Engineer: The target is a bacterial heavy metal transporter, and the site mixes acidic and basic side chains with small nonpolar patches. How does a nanobody suit such a surface, when burying a charge means stripping away its water?

Target sequence: MNKVTLKIEGMSCGHCVKAVTEALKKLVGVTDAEVAIGSATVTFDPGQVTLDRIKAAVEEEGYRVVSAG

Starting nanobody: EVQLVESGGGVVQPGGSLRLSCAASGSISGIRRMYWYRQAAGIERELIATIFRSGDTEFVDSVKGRFTISRDNSENTMYLQMNSLRAEDTGLYYCAAWVRRGGDLFDYWGQGTLVTVSS

Backbone model:
């Protein structure tokens, strides 16, 4: 399992946190997502899901991933 | 409101194939993703496949290479092609849709279609 923290712009409210949380938790290979305004920490299986898919899941909801590490 | 109707389940021998359908109707423009889940007796429901709005797909490792998703946008129908079926693929298969409308999130589920793989 790998763990990554994303820094996310465009998140301003609790609905944003819920949307990002569900977008990440509903990915094959993601086992946990801890999301706060401006950040998400994701635990995932790199054999099942890529960092690019994780970033895309956040961006599909309308936010920008500005870094991942 | 989104309504999902699965069909195509049945009994098949090991090594066989089935094609499941999930027809979506109602307020479908808000659908972000569609999923297939399966549930074997005595086990929690398992997410096995996703199709994203982009058309990209993801599968759990146990079905990769054997299952594929296709989509007919003119009929708002998603298909799960299941090849090289094994006894462990037996279960109730659910279609699900994840919808975002404004700030609200909704999950919609079909009733399930039964797949039995037995000799």

Analyst: A ranked series of mutants lets us examine that. All structures and binding effects here are computed predictions, not measurements. Each mutant is compared with the parent sequence, meaning the best design so far, and only an improvement is carried forward. Numbering is sequential along each chain and follows no antibody scheme.

Engineer: The binder's Y35, in CDR1, rests against target K26. Is Y35E predicted to be the better binder?

Analyst: No, it is predicted to be far worse, and no reliable binding pose emerges. Glutamate could in principle pair with lysine, but losing the ring against the lysine's hydrocarbon stem probably matters more.

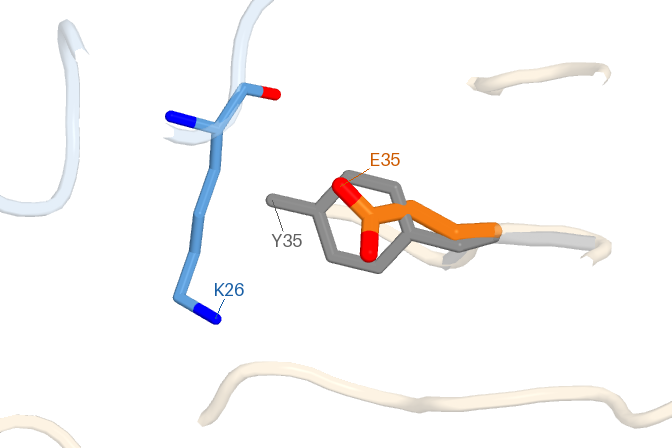
Y35E is laid onto the parent's pose beside target K26, with the old side chain gray, the new one orange and the target's residues blue. Here and below, any dashes link polar atoms that lie close in one sampled model; the discussion ignores those that don't recur across predictions.

Engineer: In CDR2, E58 touches target V28 and R53 and forms a salt bridge with the latter. Where does E58Q land relative to the parent sequence?

Analyst: Above it in predicted binding, so Q58 is carried forward. It gives up R53, stays against V28 and adds a hydrogen bond to the V28 backbone. An amide can donate a hydrogen bond where a carboxylate cannot, which may suit this loop better.

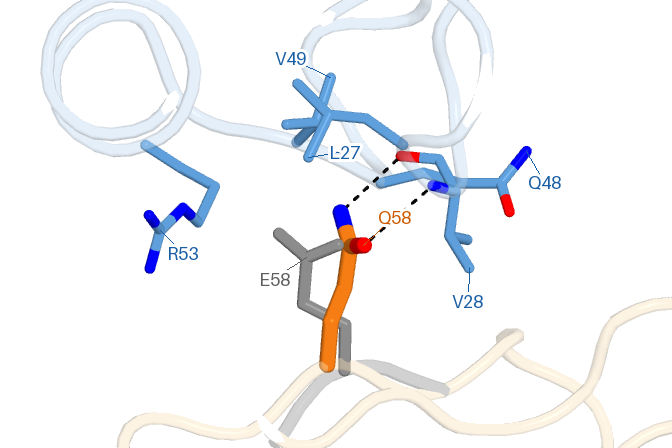
E58Q is shown with target L27, V28, Q48, V49 and R53.

Engineer: F52 in CDR2 lies against target L27 and R53, while G103 in CDR3 grazes target H15. What would you expect F52D with G103L to do to binding?

Analyst: Probably weaken it greatly. The mutant has no dependable placement on the target. Putting a charge beside the target's leucine is a plausible cause, but the two replacements cannot be separated here.

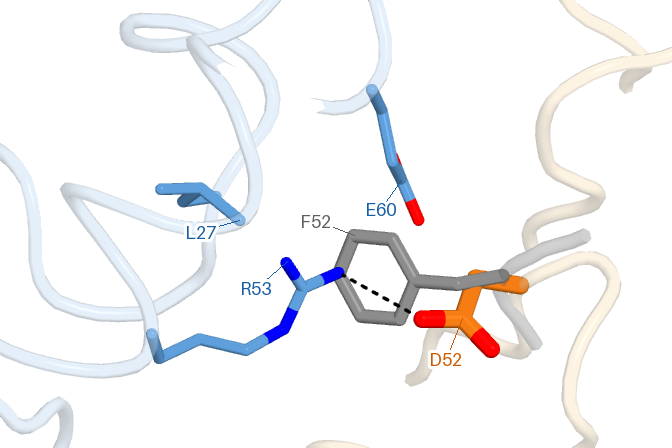
F52D is shown with target L27, R53 and E60.

Engineer: F52W alone keeps an aromatic ring at that L27 and R53 contact. Does it gain or lose affinity?

Analyst: It is predicted to lose a great deal, and its pose is uncertain. The larger indole may not fit the space that phenylalanine occupies.

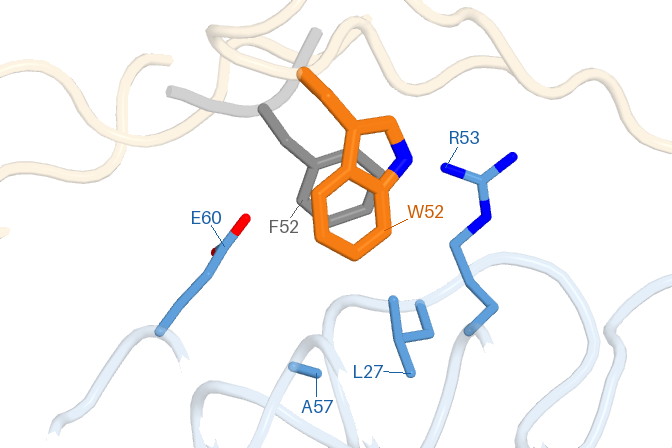
F52W is shown with target L27, R53, A57 and E60.

Engineer: W98 in CDR3 contacts target E22, A23, K26 and E61, and hydrogen-bonds to E22. Is W98R predicted to bind better?

Analyst: No, far worse, with no trustworthy model of the complex. Despite the nearby glutamates, arginine probably cannot replace a broad ring spanning that patch.

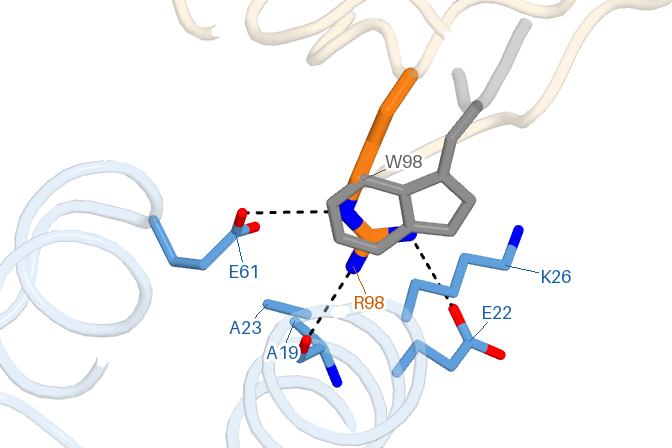
W98R is shown with target A19, E22, A23, K26 and E61.

Engineer: S54 in CDR2 just brushes target E60, and L105 in CDR3 sits on target K18, A19 and E22. Where does S54T with L105I rank?

Analyst: Below the parent sequence in the predictions. I105 meets the same residues, and T54 only skims target R53 and E60. The contacts do not explain the drop or single out either replacement.

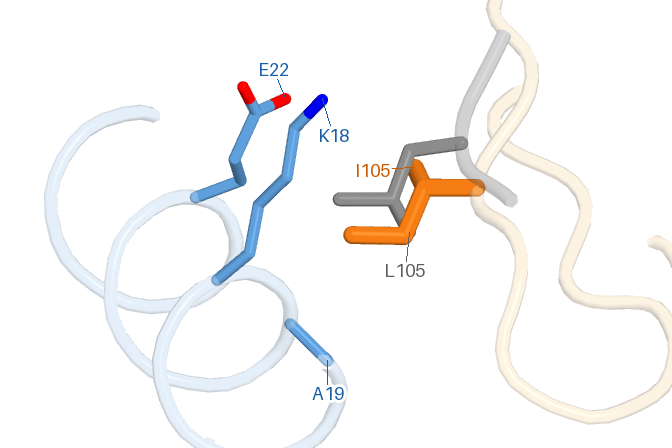
L105I is shown with target K18, A19 and E22.

Engineer: R100 in CDR3 touches target A19, forms a salt bridge with E61, and hydrogen-bonds to Y63 and the E61 backbone. What should R100F do when combined with W98R, which removes the ring from the patch around target A23?

Analyst: It is expected to weaken binding sharply, and no clear pose results. W98R already does that alone, so this says little about R100F.

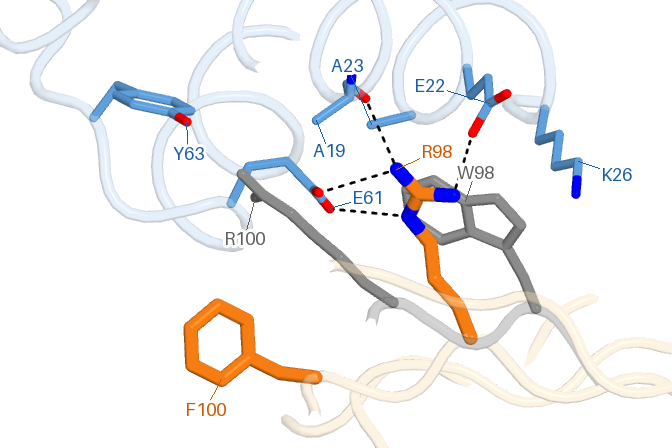
W98R and R100F are shown with target A19, E22, A23, K26, E61 and Y63.

Engineer: F106 in CDR3 has no lasting contact with the target. Does F106D gain or lose affinity?

Analyst: Neither. Predicted affinity is about the same, so the parent sequence keeps F106. Aspartate makes no consistent contact either, which probably explains why so drastic a change is tolerated.

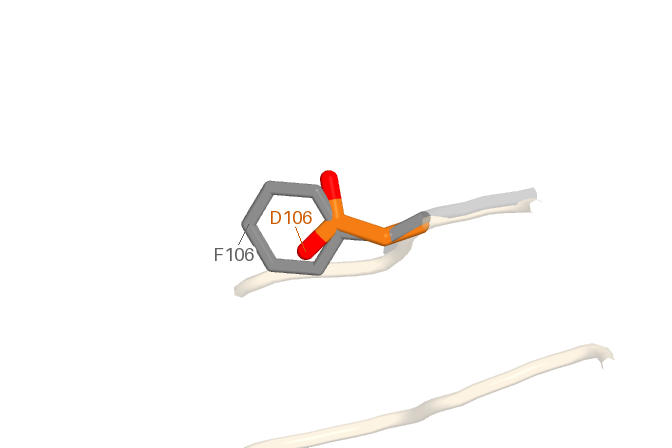
F106D is shown with no target residue near enough to draw.

Engineer: R32 in CDR1 lies against target E61 and forms a salt bridge with it. Is R32L predicted to be the better binder?

Analyst: No, much worse, and it cannot be placed with confidence. Leucine has no way to pair with the carboxylate, which suggests that this charge pair helps anchor the binder.

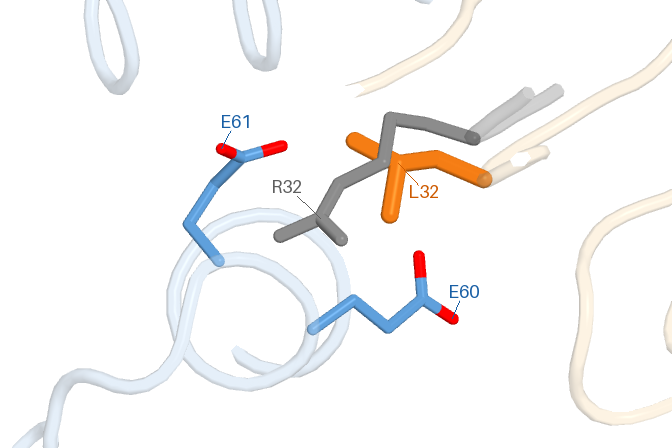
R32L is shown with target E60 and E61.

Engineer: Back to the binder's W98, with its broad packing and its hydrogen bond to target E22. Where does W98L land?

Analyst: Below the parent sequence in predicted binding. L98 makes no persistent contact, and its neighbors adjust: binder D104 hydrogen-bonds to target H15, while binder L105 leaves target K18 and picks up A23 and E61. That partial compensation may be why leucine costs less than arginine.

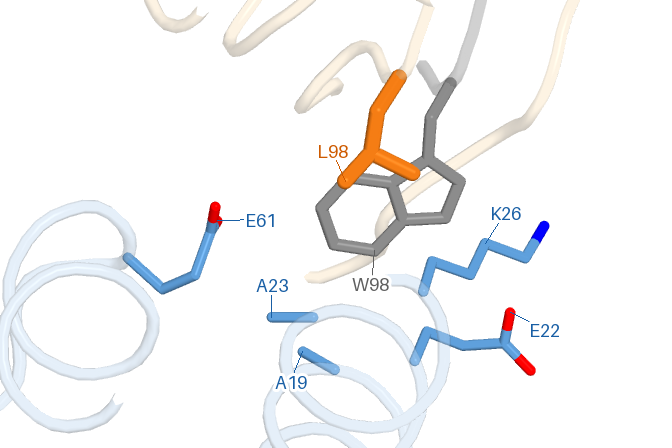
W98L is shown with target A19, E22, A23, K26 and E61.

Engineer: R33 in CDR1 rests on target A23 and hydrogen-bonds to the backbone of A23 and K26. What would you expect from R33Q?

Analyst: Probably much weaker binding, with no settled pose. Glutamine can donate hydrogen bonds too, but it is shorter and neutral, and may fail to reach both backbone carbonyls.

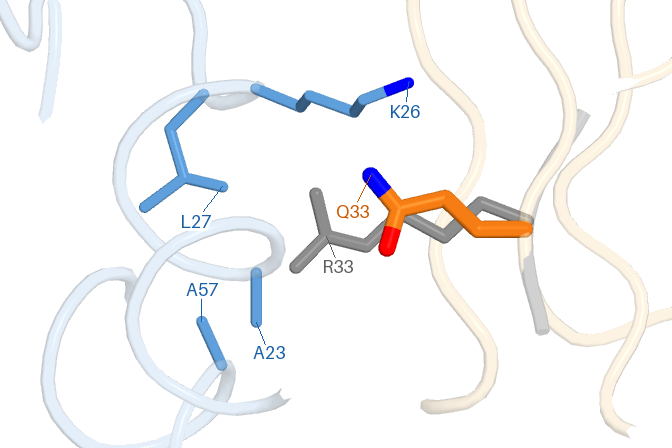
R33Q is laid onto the parent's pose with target A23, K26, L27 and A57.

Engineer: F52Y adds a hydroxyl to the binder's ring against target L27 and R53. Is affinity gained or lost?

Analyst: Lost, by prediction, though less than with tryptophan. Y52 keeps both contacts, and binder Q58 gains a hydrogen bond to the backbone of target Q48, so the contacts alone do not explain it. The hydroxyl may be awkward to fit or costly to bury.

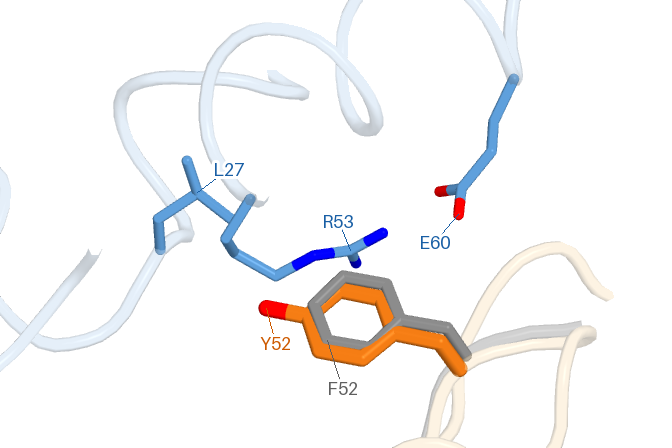
F52Y is shown with target L27, R53 and E60.

Engineer: D56 in CDR2 forms a salt bridge with target R53. Is D56E predicted to bind better?

Analyst: No, it is predicted to be comparable, and D56 stays. Glutamate keeps the bridge and adds some packing against R53. Either length of acid apparently reaches this flexible partner.

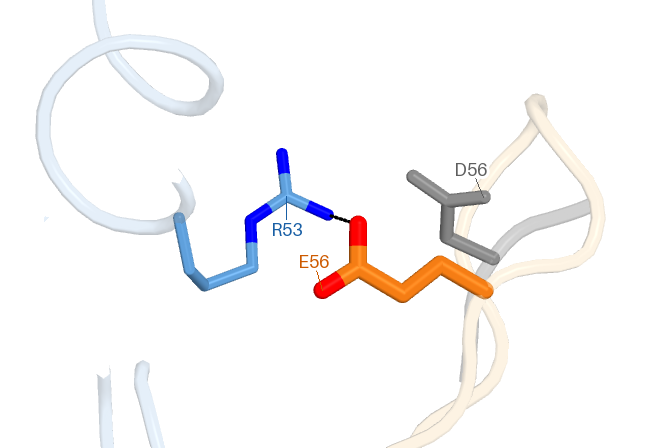
D56E is shown with target R53.

Engineer: The binder's L105 sits on the target helix at K18, A19 and E22. Where does L105W fall?

Analyst: Below the parent sequence in modelled binding. W105 retains only A19. The hydrogen bonds from binder W98 to target E22 and from binder R100 to target Y63 also disappear. The bulk probably displaces CDR3, at a cost that outweighs easing the like-charge approach of binder D107 to target E22.

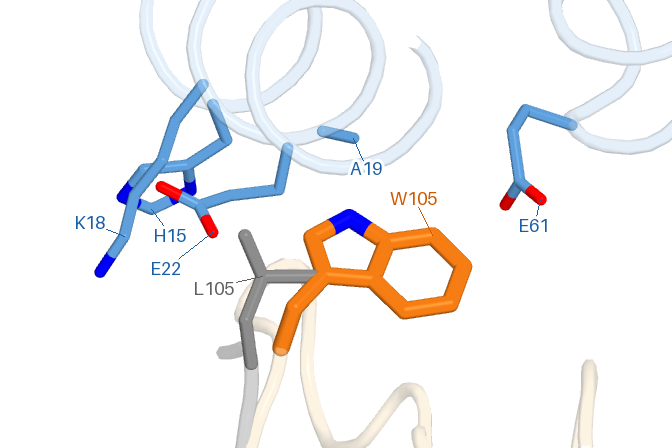
L105W is shown with target H15, K18, A19, E22 and E61.

Engineer: Binder Q58 touches target V28 and bonds to its backbone, while binder R100 engages target A19, E61 and Y63. What should Q58M with R100L do to binding?

Analyst: Probably weaken it severely, and the complex has no reliable arrangement. Both new side chains lack the hydrogen-bond donors of the old ones, and a charge goes too. Either replacement could be responsible.

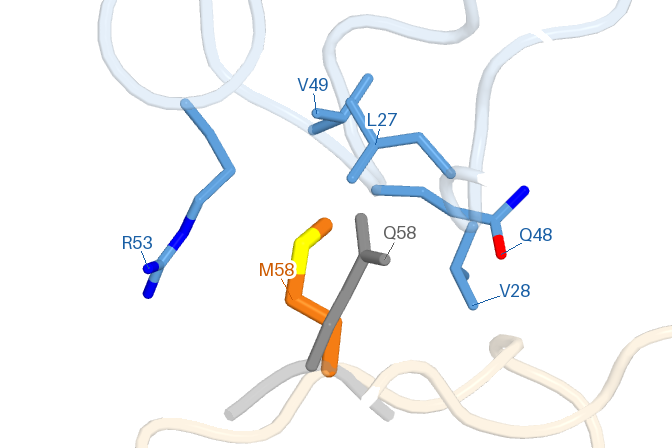
Q58M is shown with target L27, V28, Q48, V49 and R53.

Engineer: Y35F removes the hydroxyl from the binder's ring against target K26. Does that gain or lose affinity?

Analyst: It gains predicted affinity, and F35 joins Q58 in the parent sequence. The K26 contact remains, with no new one to account for the gain. Taken with Y35E, this suggests that the ring is the useful part and that a polar group here carries a cost.

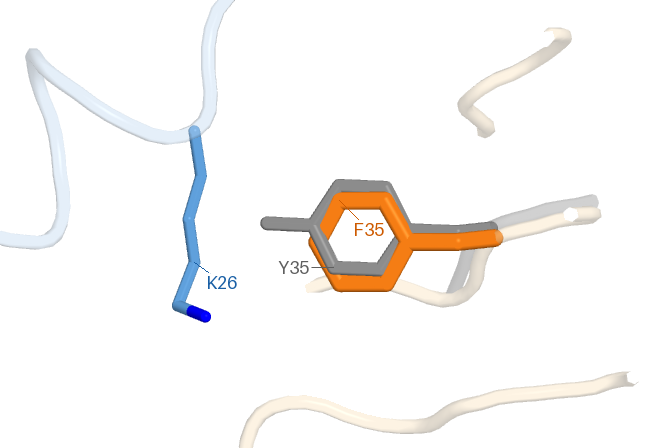
Y35F is shown with target K26.

Engineer: T50 in CDR2 hardly reaches target K26, and G103 in CDR3 hardly reaches target H15. Is T50I with G103T predicted to be the better binder?

Analyst: Yes, predicted better, and both are carried forward. I50 settles against target L27 and V28, and T103 against H15. Binder R33 also picks up the hydrogen bond to the target's K26 backbone seen in the starting design. Both replacements plausibly fill loose spots, though neither can take the credit alone.

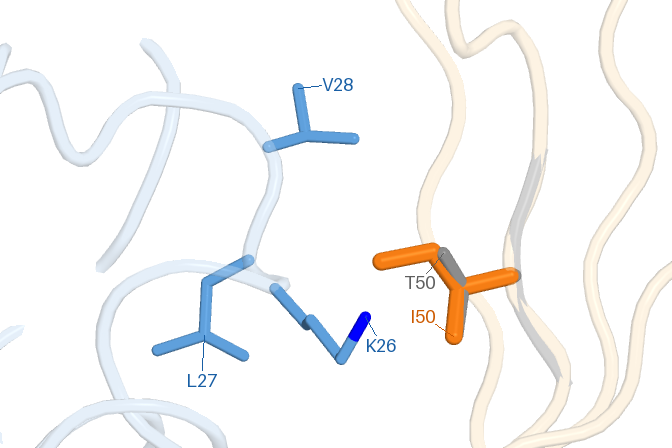
T50I is shown with target K26, L27 and V28.

Engineer: Binder I50 now covers target L27 and V28, and binder S54 grazes target R53. Where does I50M with S54G land?

Analyst: Far below the parent sequence in predicted binding. M50 touches the same residues and G54 makes no stable contact, which hardly explains so large a fall. Added flexibility from either replacement might loosen CDR2.

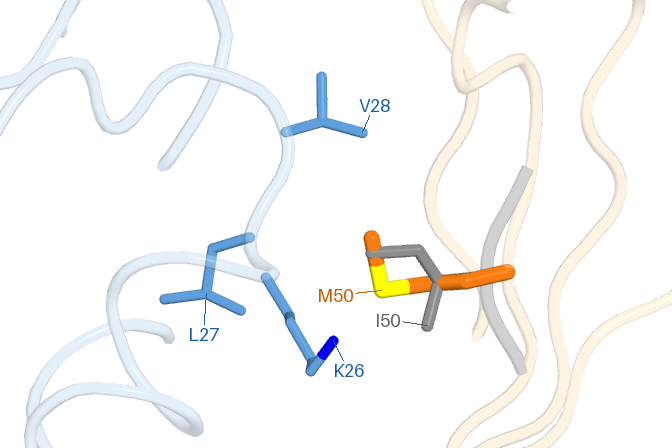
I50M is shown with target K26, L27 and V28.

Engineer: Which design ranks highest overall?

Analyst: The one carrying Y35F, T50I, E58Q and G103T. It is predicted to bind far better than the start, and its interface is modelled with confidence.

Final sequence: EVQLVESGGGVVQPGGSLRLSCAASGSISGIRRMFWYRQAAGIERELIAIIFRSGDTQFVDSVKGRFTISRDNSENTMYLQMNSLRAEDTGLYYCAAWVRRGTDLFDYWGQGTLVTVSS

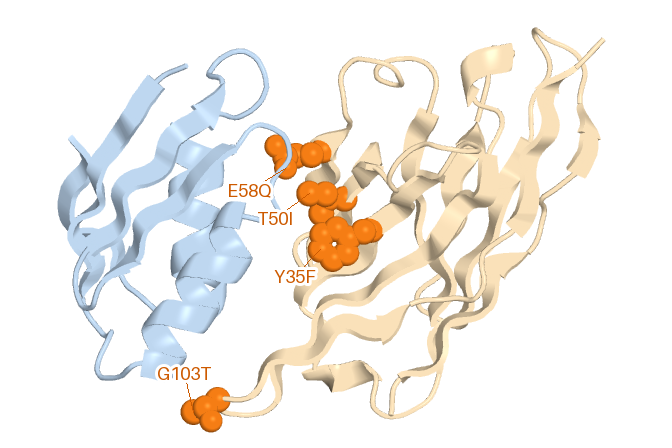
The final complex is shown with the target pale blue, the binder pale orange and the side chains that differ from the start as orange spheres.

Engineer: What does this target want from a binder?

Analyst: The predictions favor closely fitted nonpolar side chains: binder F35 against target K26, I50 against L27 and V28, and F52 against L27 and R53. In CDR3 they favor W98 across the patch around target A23, with L105 on the same helix. I50, and T103 at target H15, are supported only as a pair.

Among the binder's polar residues, they favor R32 for target E61, R33 for the backbone of A23 and K26, a neutral amide at 58 for the V28 backbone, and either acid at 56 for R53. Binder R100 looks well matched to target E61 and Y63, although no mutant changes it alone.

They disfavor trading the rings at binder positions 35 and 98 for charges, shrinking 98, enlarging 52 or 105, and having a ring hydroxyl at 35 or 52. An opposite charge nearby on the target is a poor reason to give up a ring that already fits.